The target is a gamma-glutamylcyclotransferase from a Thermoleophilaceae bacterium: MGKVRTRPSRLLREQHHVFGYASLVSDYAGEGVLARLRGYRRFFGVATDNTVAIPGYKMYLRRSDGVRPAVFVAFIDIDPDPHTAVNGLARAVDPAQLEALDSRERNYDRVDVSGEIDGVDGRVWTYRGSDEGRDRLRRGRAEGRAVVSRDYIEKVRAGYSQLGETEQRAFAESSDLDDLPVWDLERLNLPADAPAPREVAV

The starting binder is a nanobody of 118 residues: QVQLQESGGGLVQAGGSLRLSCAASAAISSFIRIGWYRQAPGKERAAAAAAYSDGSTSAADSVKGRFTISRDNAKNTVYLQMNSLKPEDTAVYYCAAVGYSGTVLQYWGQGTQVTVSS

In silico complex, binder last:
Amino acid sequence: MGKVRTRPSRLLREQHHVFGYASLVSDYAGEGVLARLRGYRRFFGVATDNTVAIPGYKMYLRRSDGVRPAVFVAFIDIDPDPHTAVNGLARAVDPAQLEALDSRERNYDRVDVSGEIDGVDGRVWTYRGSDEGRDRLRRGRAEGRAVVSRDYIEKVRAGYSQLGETEQRAFAESSDLDDLPVWDLERLNLPADAPAPREVAV
Amino acid sequence: QVQLQESGGGLVQAGGSLRLSCAASAAISSFIRIGWYRQAPGKERAAAAAAYSDGSTSAADSVKGRFTISRDNAKNTVYLQMNSLKPEDTAVYYCAAVGYSGTVLQYWGQGTQVTVSS
């Protein structure tokens, strides 16, 4: 006890961050640093198909009557827009945390944004809608079955409220988030040992 | 096809108690959520109380502290203990369950009438 401490082994590795631009901002509050991703804008771009039961994953019930609605539940995505920057929080991650995020983000692909971000140095990752996640929302829109969970969008807005008025304004100015109905949904998680994914009867 | 059968409804004076039962044709452990909805005359069906597979429960604010949900796994039965009943608790009470498996359906009972007289 009281011995000279050796350098932490983490100093021998490249520092990685994940940039959050939606619900991750709430998750990173108090831990993340303010950052800006240049040349992007926010929009609803991906969805979870609520008619497909996926083990270890979320499903939704309408709160008013407990019915499982045949809807696509939309989530925030980003795309290039050279005149706009997306504000958010970047948090340092270790390899296990990064792997956990990859598994959690079934609607997204991890992308390297290190050259496009202001406010943090080193390797910076974020999540952009996958082809499959984007196709689900396109189908949901075309069929009039795309909705946003109230709990989700309120969590996103609360995260930006905690960052203060300037960042709330920047969020509004970089987002197109008014084009889908907002529903009151109860989120449940299916156990990991549930049957393999398949389409439920409609 | 899961079947749910409610029983225990009836007429009771305000301040009284009733216990509703919901017998399921499948093990209670096969549901991620099982609980009770109610529909008063002229109103939309609304959640009353539910039990979840992780052992947690929920209840509507209007019945918190008065209604308690419980289960008996050996009998494949879920109970709603309703105490301190009020005339506004008058409704048809429906048992409802959500399964885990691939054809995930909401399963509903036929309903049981509860009438609370003043």

The site combines two stretches of the target. One runs along a strand through Met59 and Leu61 into a loop carrying Asp65, Gly66 and Val67. The other follows a strand through Glu186, Leu188 and Leu190 into a proline-rich loop. The nanobody meets them with its three binding loops, CDR1 to CDR3, and part of its framework. Residues are numbered sequentially along each chain, without an antibody numbering scheme. Every structure and outcome here is a computer prediction, and none is a laboratory measurement.

The first mutant puts phenylalanine in place of Ile32, a CDR1 residue resting against the target's Leu188, Leu190 and Pro191. The change is predicted to diminish binding. The mutant has no reliable bound arrangement, so its contacts cannot be read. A rigid aromatic ring may be too bulky for this nonpolar patch.

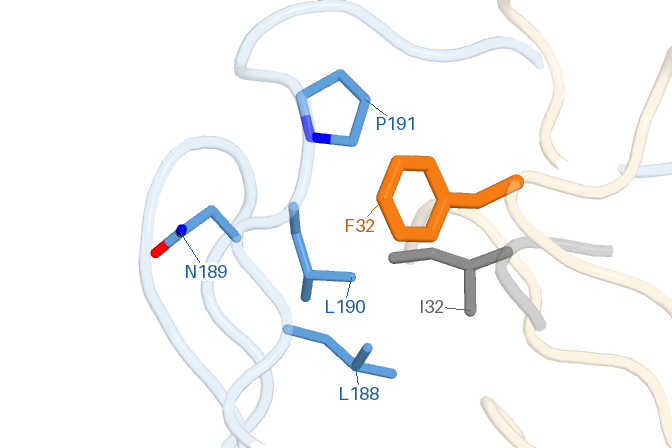
Phenylalanine in place of Ile32 near target Leu188, Leu190 and Pro191, with the old side chain gray, the new one orange and the target's residues blue. Here and below, any dashes link polar atoms that lie close in one sampled model; the text goes by what most predictions agree on, which may be fewer bonds.

Next comes leucine in place of Gln106 in CDR3. The glutamine lies against the target's Gly66 and Val67 and hydrogen bonds to the Gly66 backbone. The modelled interaction gets stronger, making this the best design so far. Leucine gives up the hydrogen bond but touches both residues. Elsewhere, the binder's Ala47 gains a backbone hydrogen bond with target Arg63, Tyr37 reaches target Ser64, Tyr100 trades target Pro191 for Ala53, and Val98 loses target Met59. The benefit may come from this wider resettling more than from leucine's own contacts.

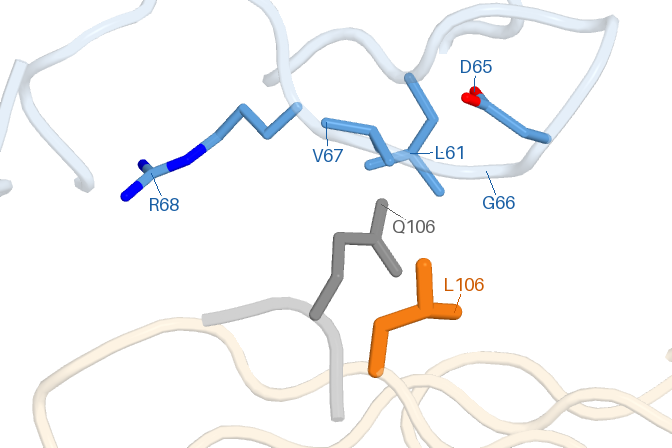
Leucine in place of Gln106, with target Leu61 and Asp65 through Arg68.

With isoleucine in place of Leu106, the side chain facing target Gly66 and Val67 keeps its size but branches closer to the backbone. Predicted binding weakens, and leucine stays. Isoleucine touches the same two residues, so the contacts don't explain the difference.

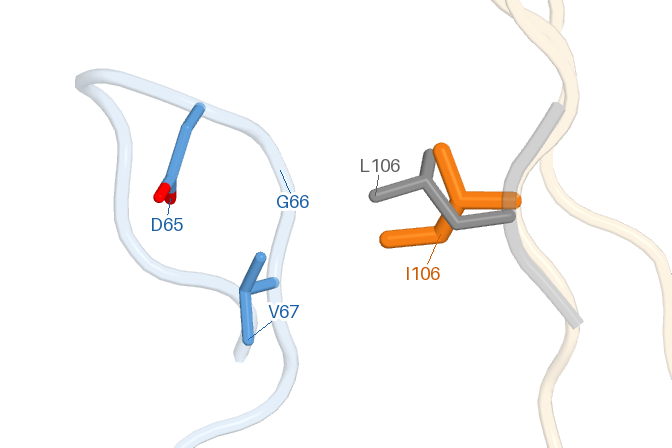
Isoleucine in place of Leu106, beside target Asp65, Gly66 and Val67.

Also in CDR3, a mutant tries leucine in place of Val104, which sits against the target's Met59 and Arg68. This is predicted to boost binding, and it becomes the best design so far. Leucine keeps both partners, while the binder's Leu106 slips away from target Val67. The extra carbon probably lets it fit more snugly against methionine and the nonpolar stem of arginine.

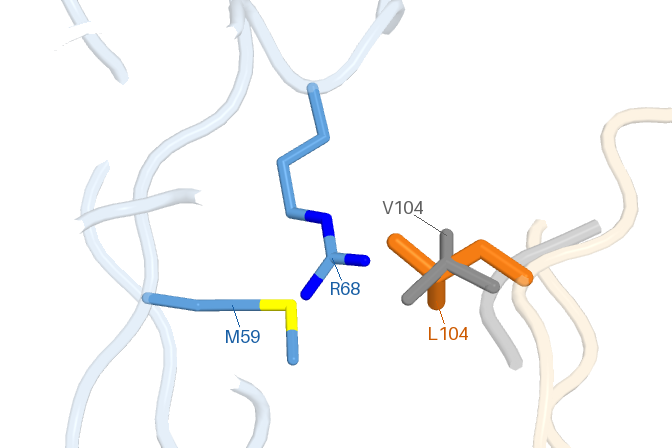
Leucine in place of Val104, with target Met59 and Arg68.

The next mutation is aspartate in place of Ser101, a CDR3 residue whose backbone hydrogen bonds to the target's Arg198. The modelled interaction is about as strong as before, so serine remains. Aspartate keeps that bond and adds a salt bridge to the arginine. Such a charge pair may gain little on balance, because both partners must give up contact with water.

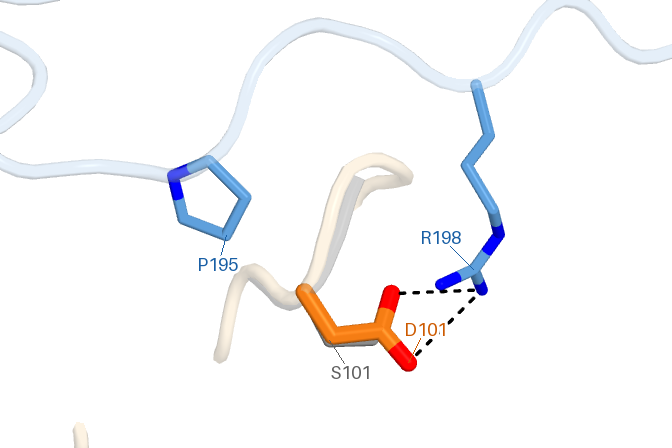
Aspartate in place of Ser101, near target Pro195 and Arg198.

One mutant combines phenylalanine in place of Tyr100 with valine in place of Leu104. The tyrosine, in CDR3, touches target Ala53, Leu190, Ala194 and Pro195 and hydrogen bonds to the Pro195 backbone, while the leucine touches target Met59 and Arg68. Together they are predicted to diminish binding, and neither is kept.

The nanobody shifts on the target. Phe100 now meets target Pro55, Leu190 and Pro191 without the hydrogen bond, and Val104 retains the leucine's partners. The binder's Gln1, Ser25 and Ala26 reach the target's tail, but Ala47 and Gly102 lose their backbone bonds to target Arg63 and Arg198. Valine has already fared worse than leucine at 104, so the missing tyrosine hydroxyl cannot simply take the blame.

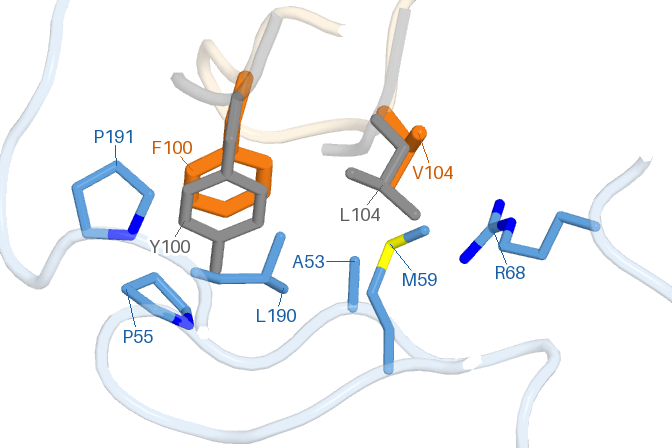
Phenylalanine in place of Tyr100 and valine in place of Leu104, with the old binder laid onto the new pose and target Ala53, Pro55, Met59, Arg68, Leu190 and Pro191 drawn.

Another pair is asparagine in place of Ser101 and proline in place of Gly102. Both original residues hydrogen bond to the target's Arg198 through their backbones. The modelled interaction gets much weaker, with no convincing placement for the nanobody, and the pair is dropped. Proline lacks a backbone NH and restricts how a loop can bend, which makes it a plausible culprit, though the two effects cannot be separated.

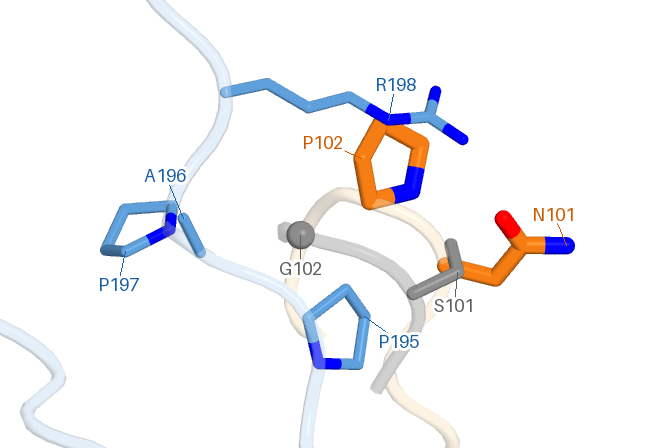
Asparagine in place of Ser101 and proline in place of Gly102, laid onto the earlier design's pose beside target Pro195 through Arg198.

Back in CDR1, proline goes in place of Ile32, which now touches target Leu188 and Pro191. The mutation is predicted to diminish binding, so isoleucine stays. Proline holds on to Pro191 but loses Leu188. Taken with the phenylalanine result, this suggests that the patch needs a particular reach and shape as well as nonpolar character.

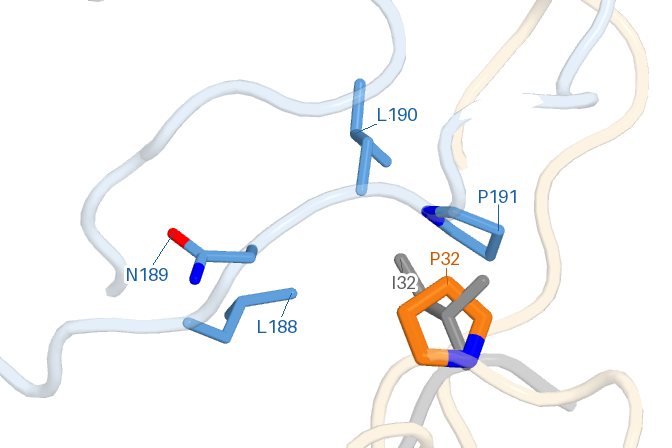
Proline in place of Ile32, with target Leu188 through Pro191.

Next door, a mutant carries tyrosine in place of Arg33, which lies against the target's Glu186 and forms a salt bridge with it. Predicted binding falls sharply, and arginine is retained. No dependable pose emerges. Tyrosine offers no positive charge to the glutamate, and its ring may fit poorly where a flexible chain lay.

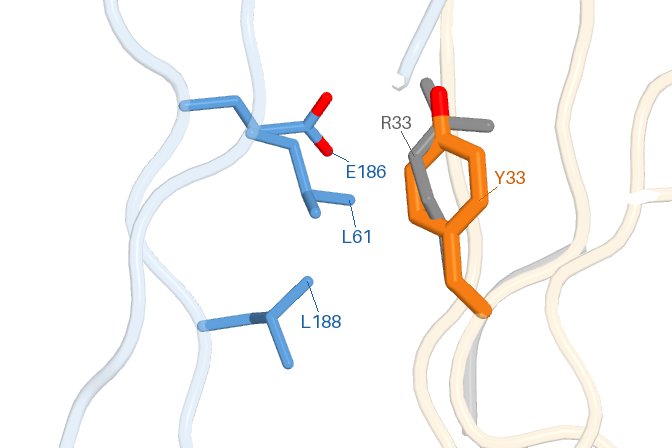
Tyrosine in place of Arg33, laid onto the earlier design's pose near target Leu61, Glu186 and Leu188.

In CDR2, the mutation is serine in place of Tyr52. The tyrosine hydrogen bonds to target Glu186 and lies against both it and Leu188. The modelled interaction gets far weaker, and the mutant is set aside. Its position on the target is too uncertain to interpret. Serine has a hydroxyl too, but is probably too short to deliver it to the glutamate or cover the leucine.

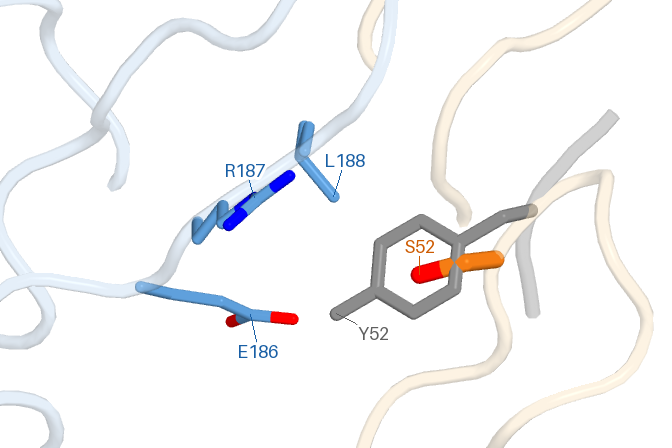
Serine in place of Tyr52, with target Glu186, Arg187 and Leu188.

The following mutant joins isoleucine in place of Val98 with aspartate in place of Ser101, both in CDR3. The valine only grazes target Leu61, and the serine has its backbone bond to target Arg198. The combination is predicted to boost binding and becomes the best design so far.

Ile98 brushes target Leu61 and Gly66, and Asp101 forms a salt bridge to Arg198 instead of the backbone bond. The binder's Tyr100 loses its hydrogen bond to target Pro195, while Tyr37 and Tyr52 ease away from target Gly66 and Glu186, respectively. Since aspartate alone made no clear difference, the gain may come from the larger isoleucine or from the two together.

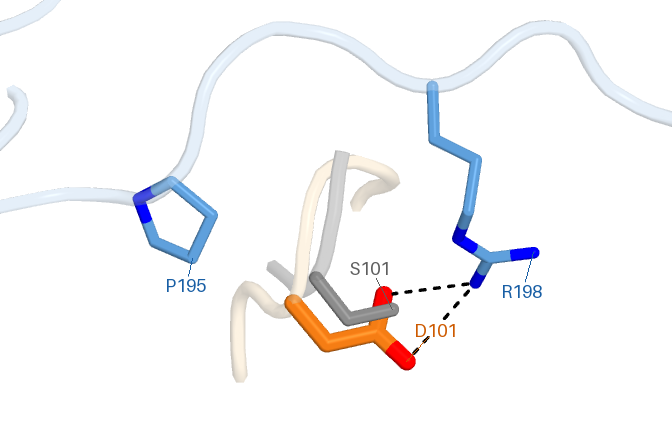
Aspartate in place of Ser101, one of this mutant's two mutations, with target Pro195 and Arg198.

Alanine in place of Ser53 removes a hydroxyl from a CDR2 residue that just skims the target's Pro191. The modelled interaction gets weaker, so serine is kept. Alanine makes the same faint contact, which leaves the loss unexplained.

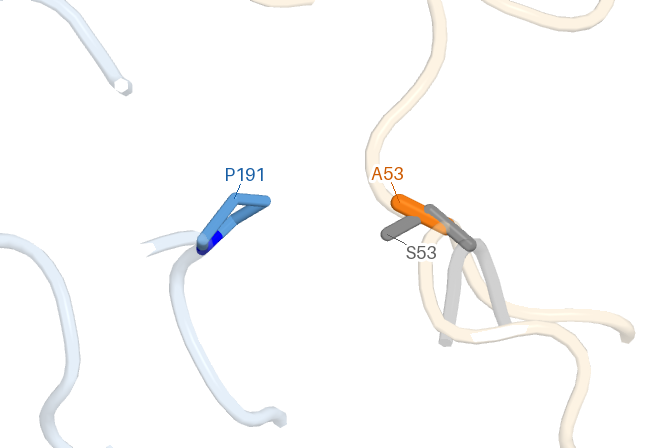
Alanine in place of Ser53, near target Pro191.

Then comes glutamate in place of Gly99, a CDR3 residue with no lasting contact with the target. This is predicted to boost binding, giving a new best design so far. Glutamate has no steady partner on the target either, but the binder's Tyr100 and Asp101 recover their backbone-mediated hydrogen bonds to target Pro195 and Arg198. Replacing a flexible glycine may help hold the loop in a suitable shape.

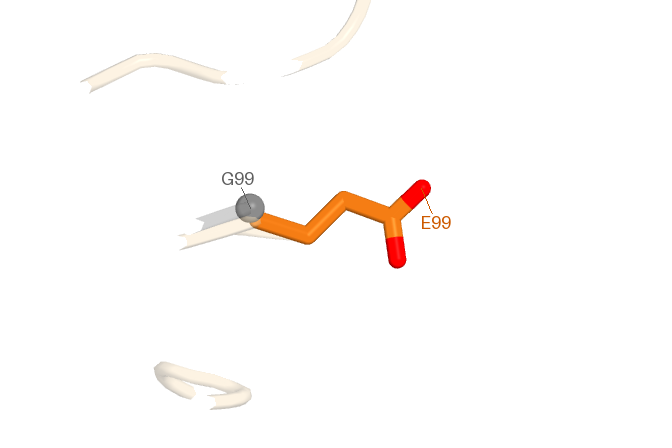
Glutamate in place of Gly99, with no target residue close enough to be drawn.

A further mutant has phenylalanine in place of Tyr100 and leucine in place of Asp101. The tyrosine touches target Ala53, Leu190, Ala194 and Pro195, bonding to the Pro195 backbone, and the aspartate holds target Arg198 by a backbone bond and a salt bridge. Binding is predicted to diminish, and both originals stay.

Phe100 slides toward target Pro55 and Pro191, Leu101 settles against Pro195, and the old polar links disappear. The binder's Glu99 takes over the salt bridge and Leu104 reaches target Leu188, but Arg45 and Gly102 lose hydrogen bonds to target Ser64 and Arg198. The lost polar contacts probably outweigh the gains, though neither mutation can be singled out.

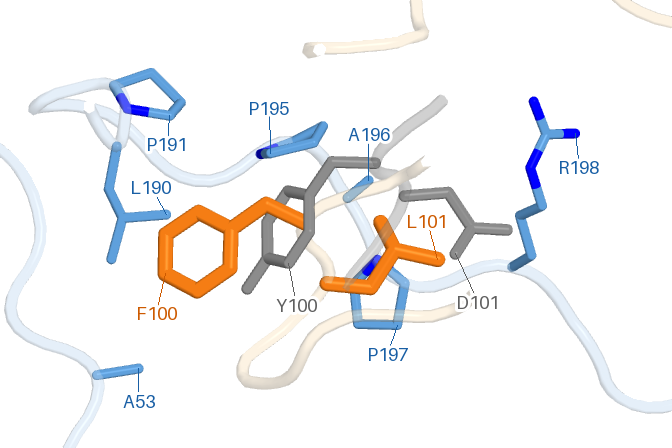
Phenylalanine in place of Tyr100 and leucine in place of Asp101, with target Ala53, Leu190, Pro191 and Pro195 through Arg198.

Glutamine in place of Leu106 restores the starting residue where leucine now makes only glancing contact with target Asp65, Gly66 and Val67. Predicted binding is essentially unchanged, and leucine remains. Glutamine lies against Gly66 and hydrogen bonds to the Asp65 backbone. Leucine's earlier advantage seems to depend on the surrounding residues, which have since changed.

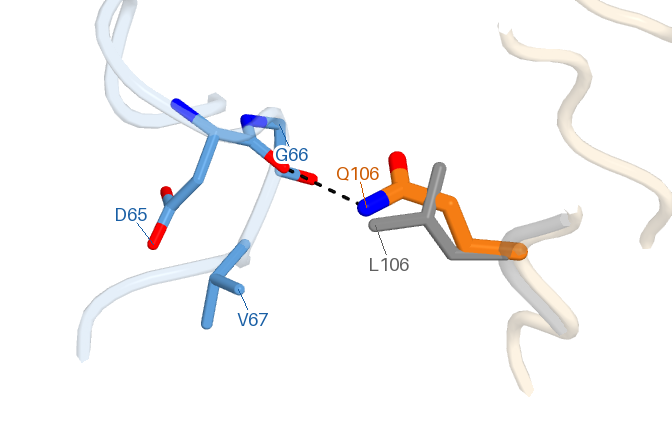
Glutamine in place of Leu106, with target Asp65, Gly66 and Val67.

Serine in place of Thr103 trims a methyl group from a CDR3 residue that hydrogen bonds to target Arg198. The modelled interaction holds about level, and threonine is kept. Serine loses the bond and only brushes target Arg198 and Glu199. The bond may be dispensable because the binder's Asp101 and Gly102 also hold that arginine.

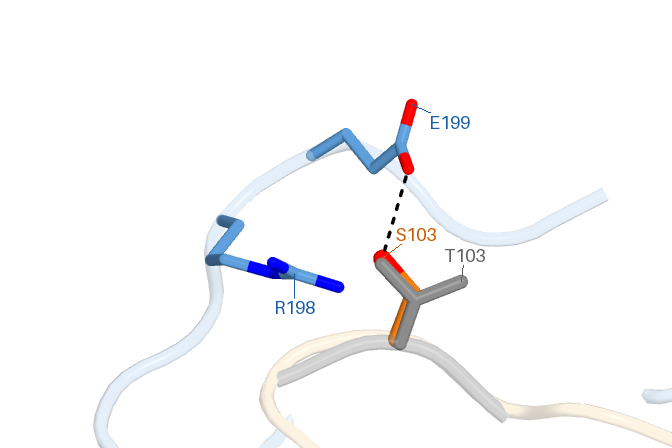
Serine in place of Thr103, near target Arg198 and Glu199.

The best design overall carries five mutations, all in CDR3: isoleucine in place of Val98, glutamate in place of Gly99, aspartate in place of Ser101, leucine in place of Val104 and leucine in place of Gln106. It is predicted to bind far more strongly than the starting nanobody, and its interface is modelled with confidence.

Its sequence is: QVQLQESGGGLVQAGGSLRLSCAASAAISSFIRIGWYRQAPGKERAAAAAAYSDGSTSAADSVKGRFTISRDNAKNTVYLQMNSLKPEDTAVYYCAAIEYDGTLLLYWGQGTQVTVSS

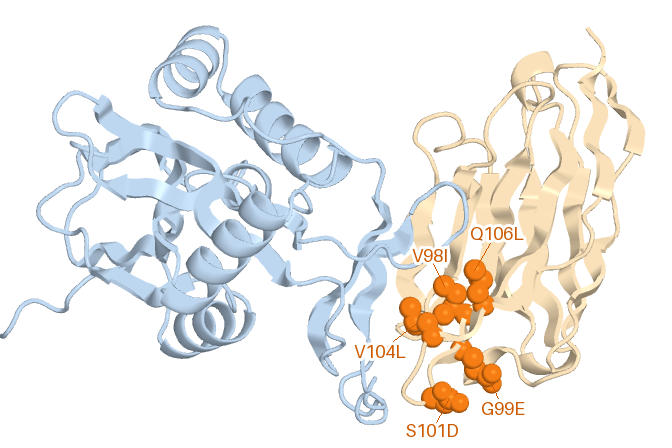
The whole final complex, with the target pale blue, the binder pale orange and the side chains that differ from the start as orange spheres.

For this target, the predictions favor a binder that meets Glu186 with a positive charge and a long hydrogen-bonding aromatic, as Arg33 and Tyr52 do. They favor moderately sized aliphatic side chains on the nonpolar patches: Ile32 against target Leu188 and Pro191, Leu104 against target Met59 and Arg68, and, less certainly, Ile98 against target Leu61. The binder's framework residues Tyr37, Arg45, Ala47 and Trp108 hold the target loop from Arg63 to Gly66, though none was varied.

Along the target's proline-rich loop, the favored arrangement has the binder's Tyr100 bonded to the Pro195 backbone and residues 101 to 103 gathered around Arg198, with glutamate preferred to glycine at 99. Position 103 accepts threonine or serine, and 106 accepts leucine or glutamine in the final setting. The predictions argue against phenylalanine or proline at 32, tyrosine at 33, serine at 52, alanine at 53 and isoleucine at 106. They also discourage phenylalanine at 100, asparagine or leucine at 101 and proline at 102, although these were only seen in double mutants.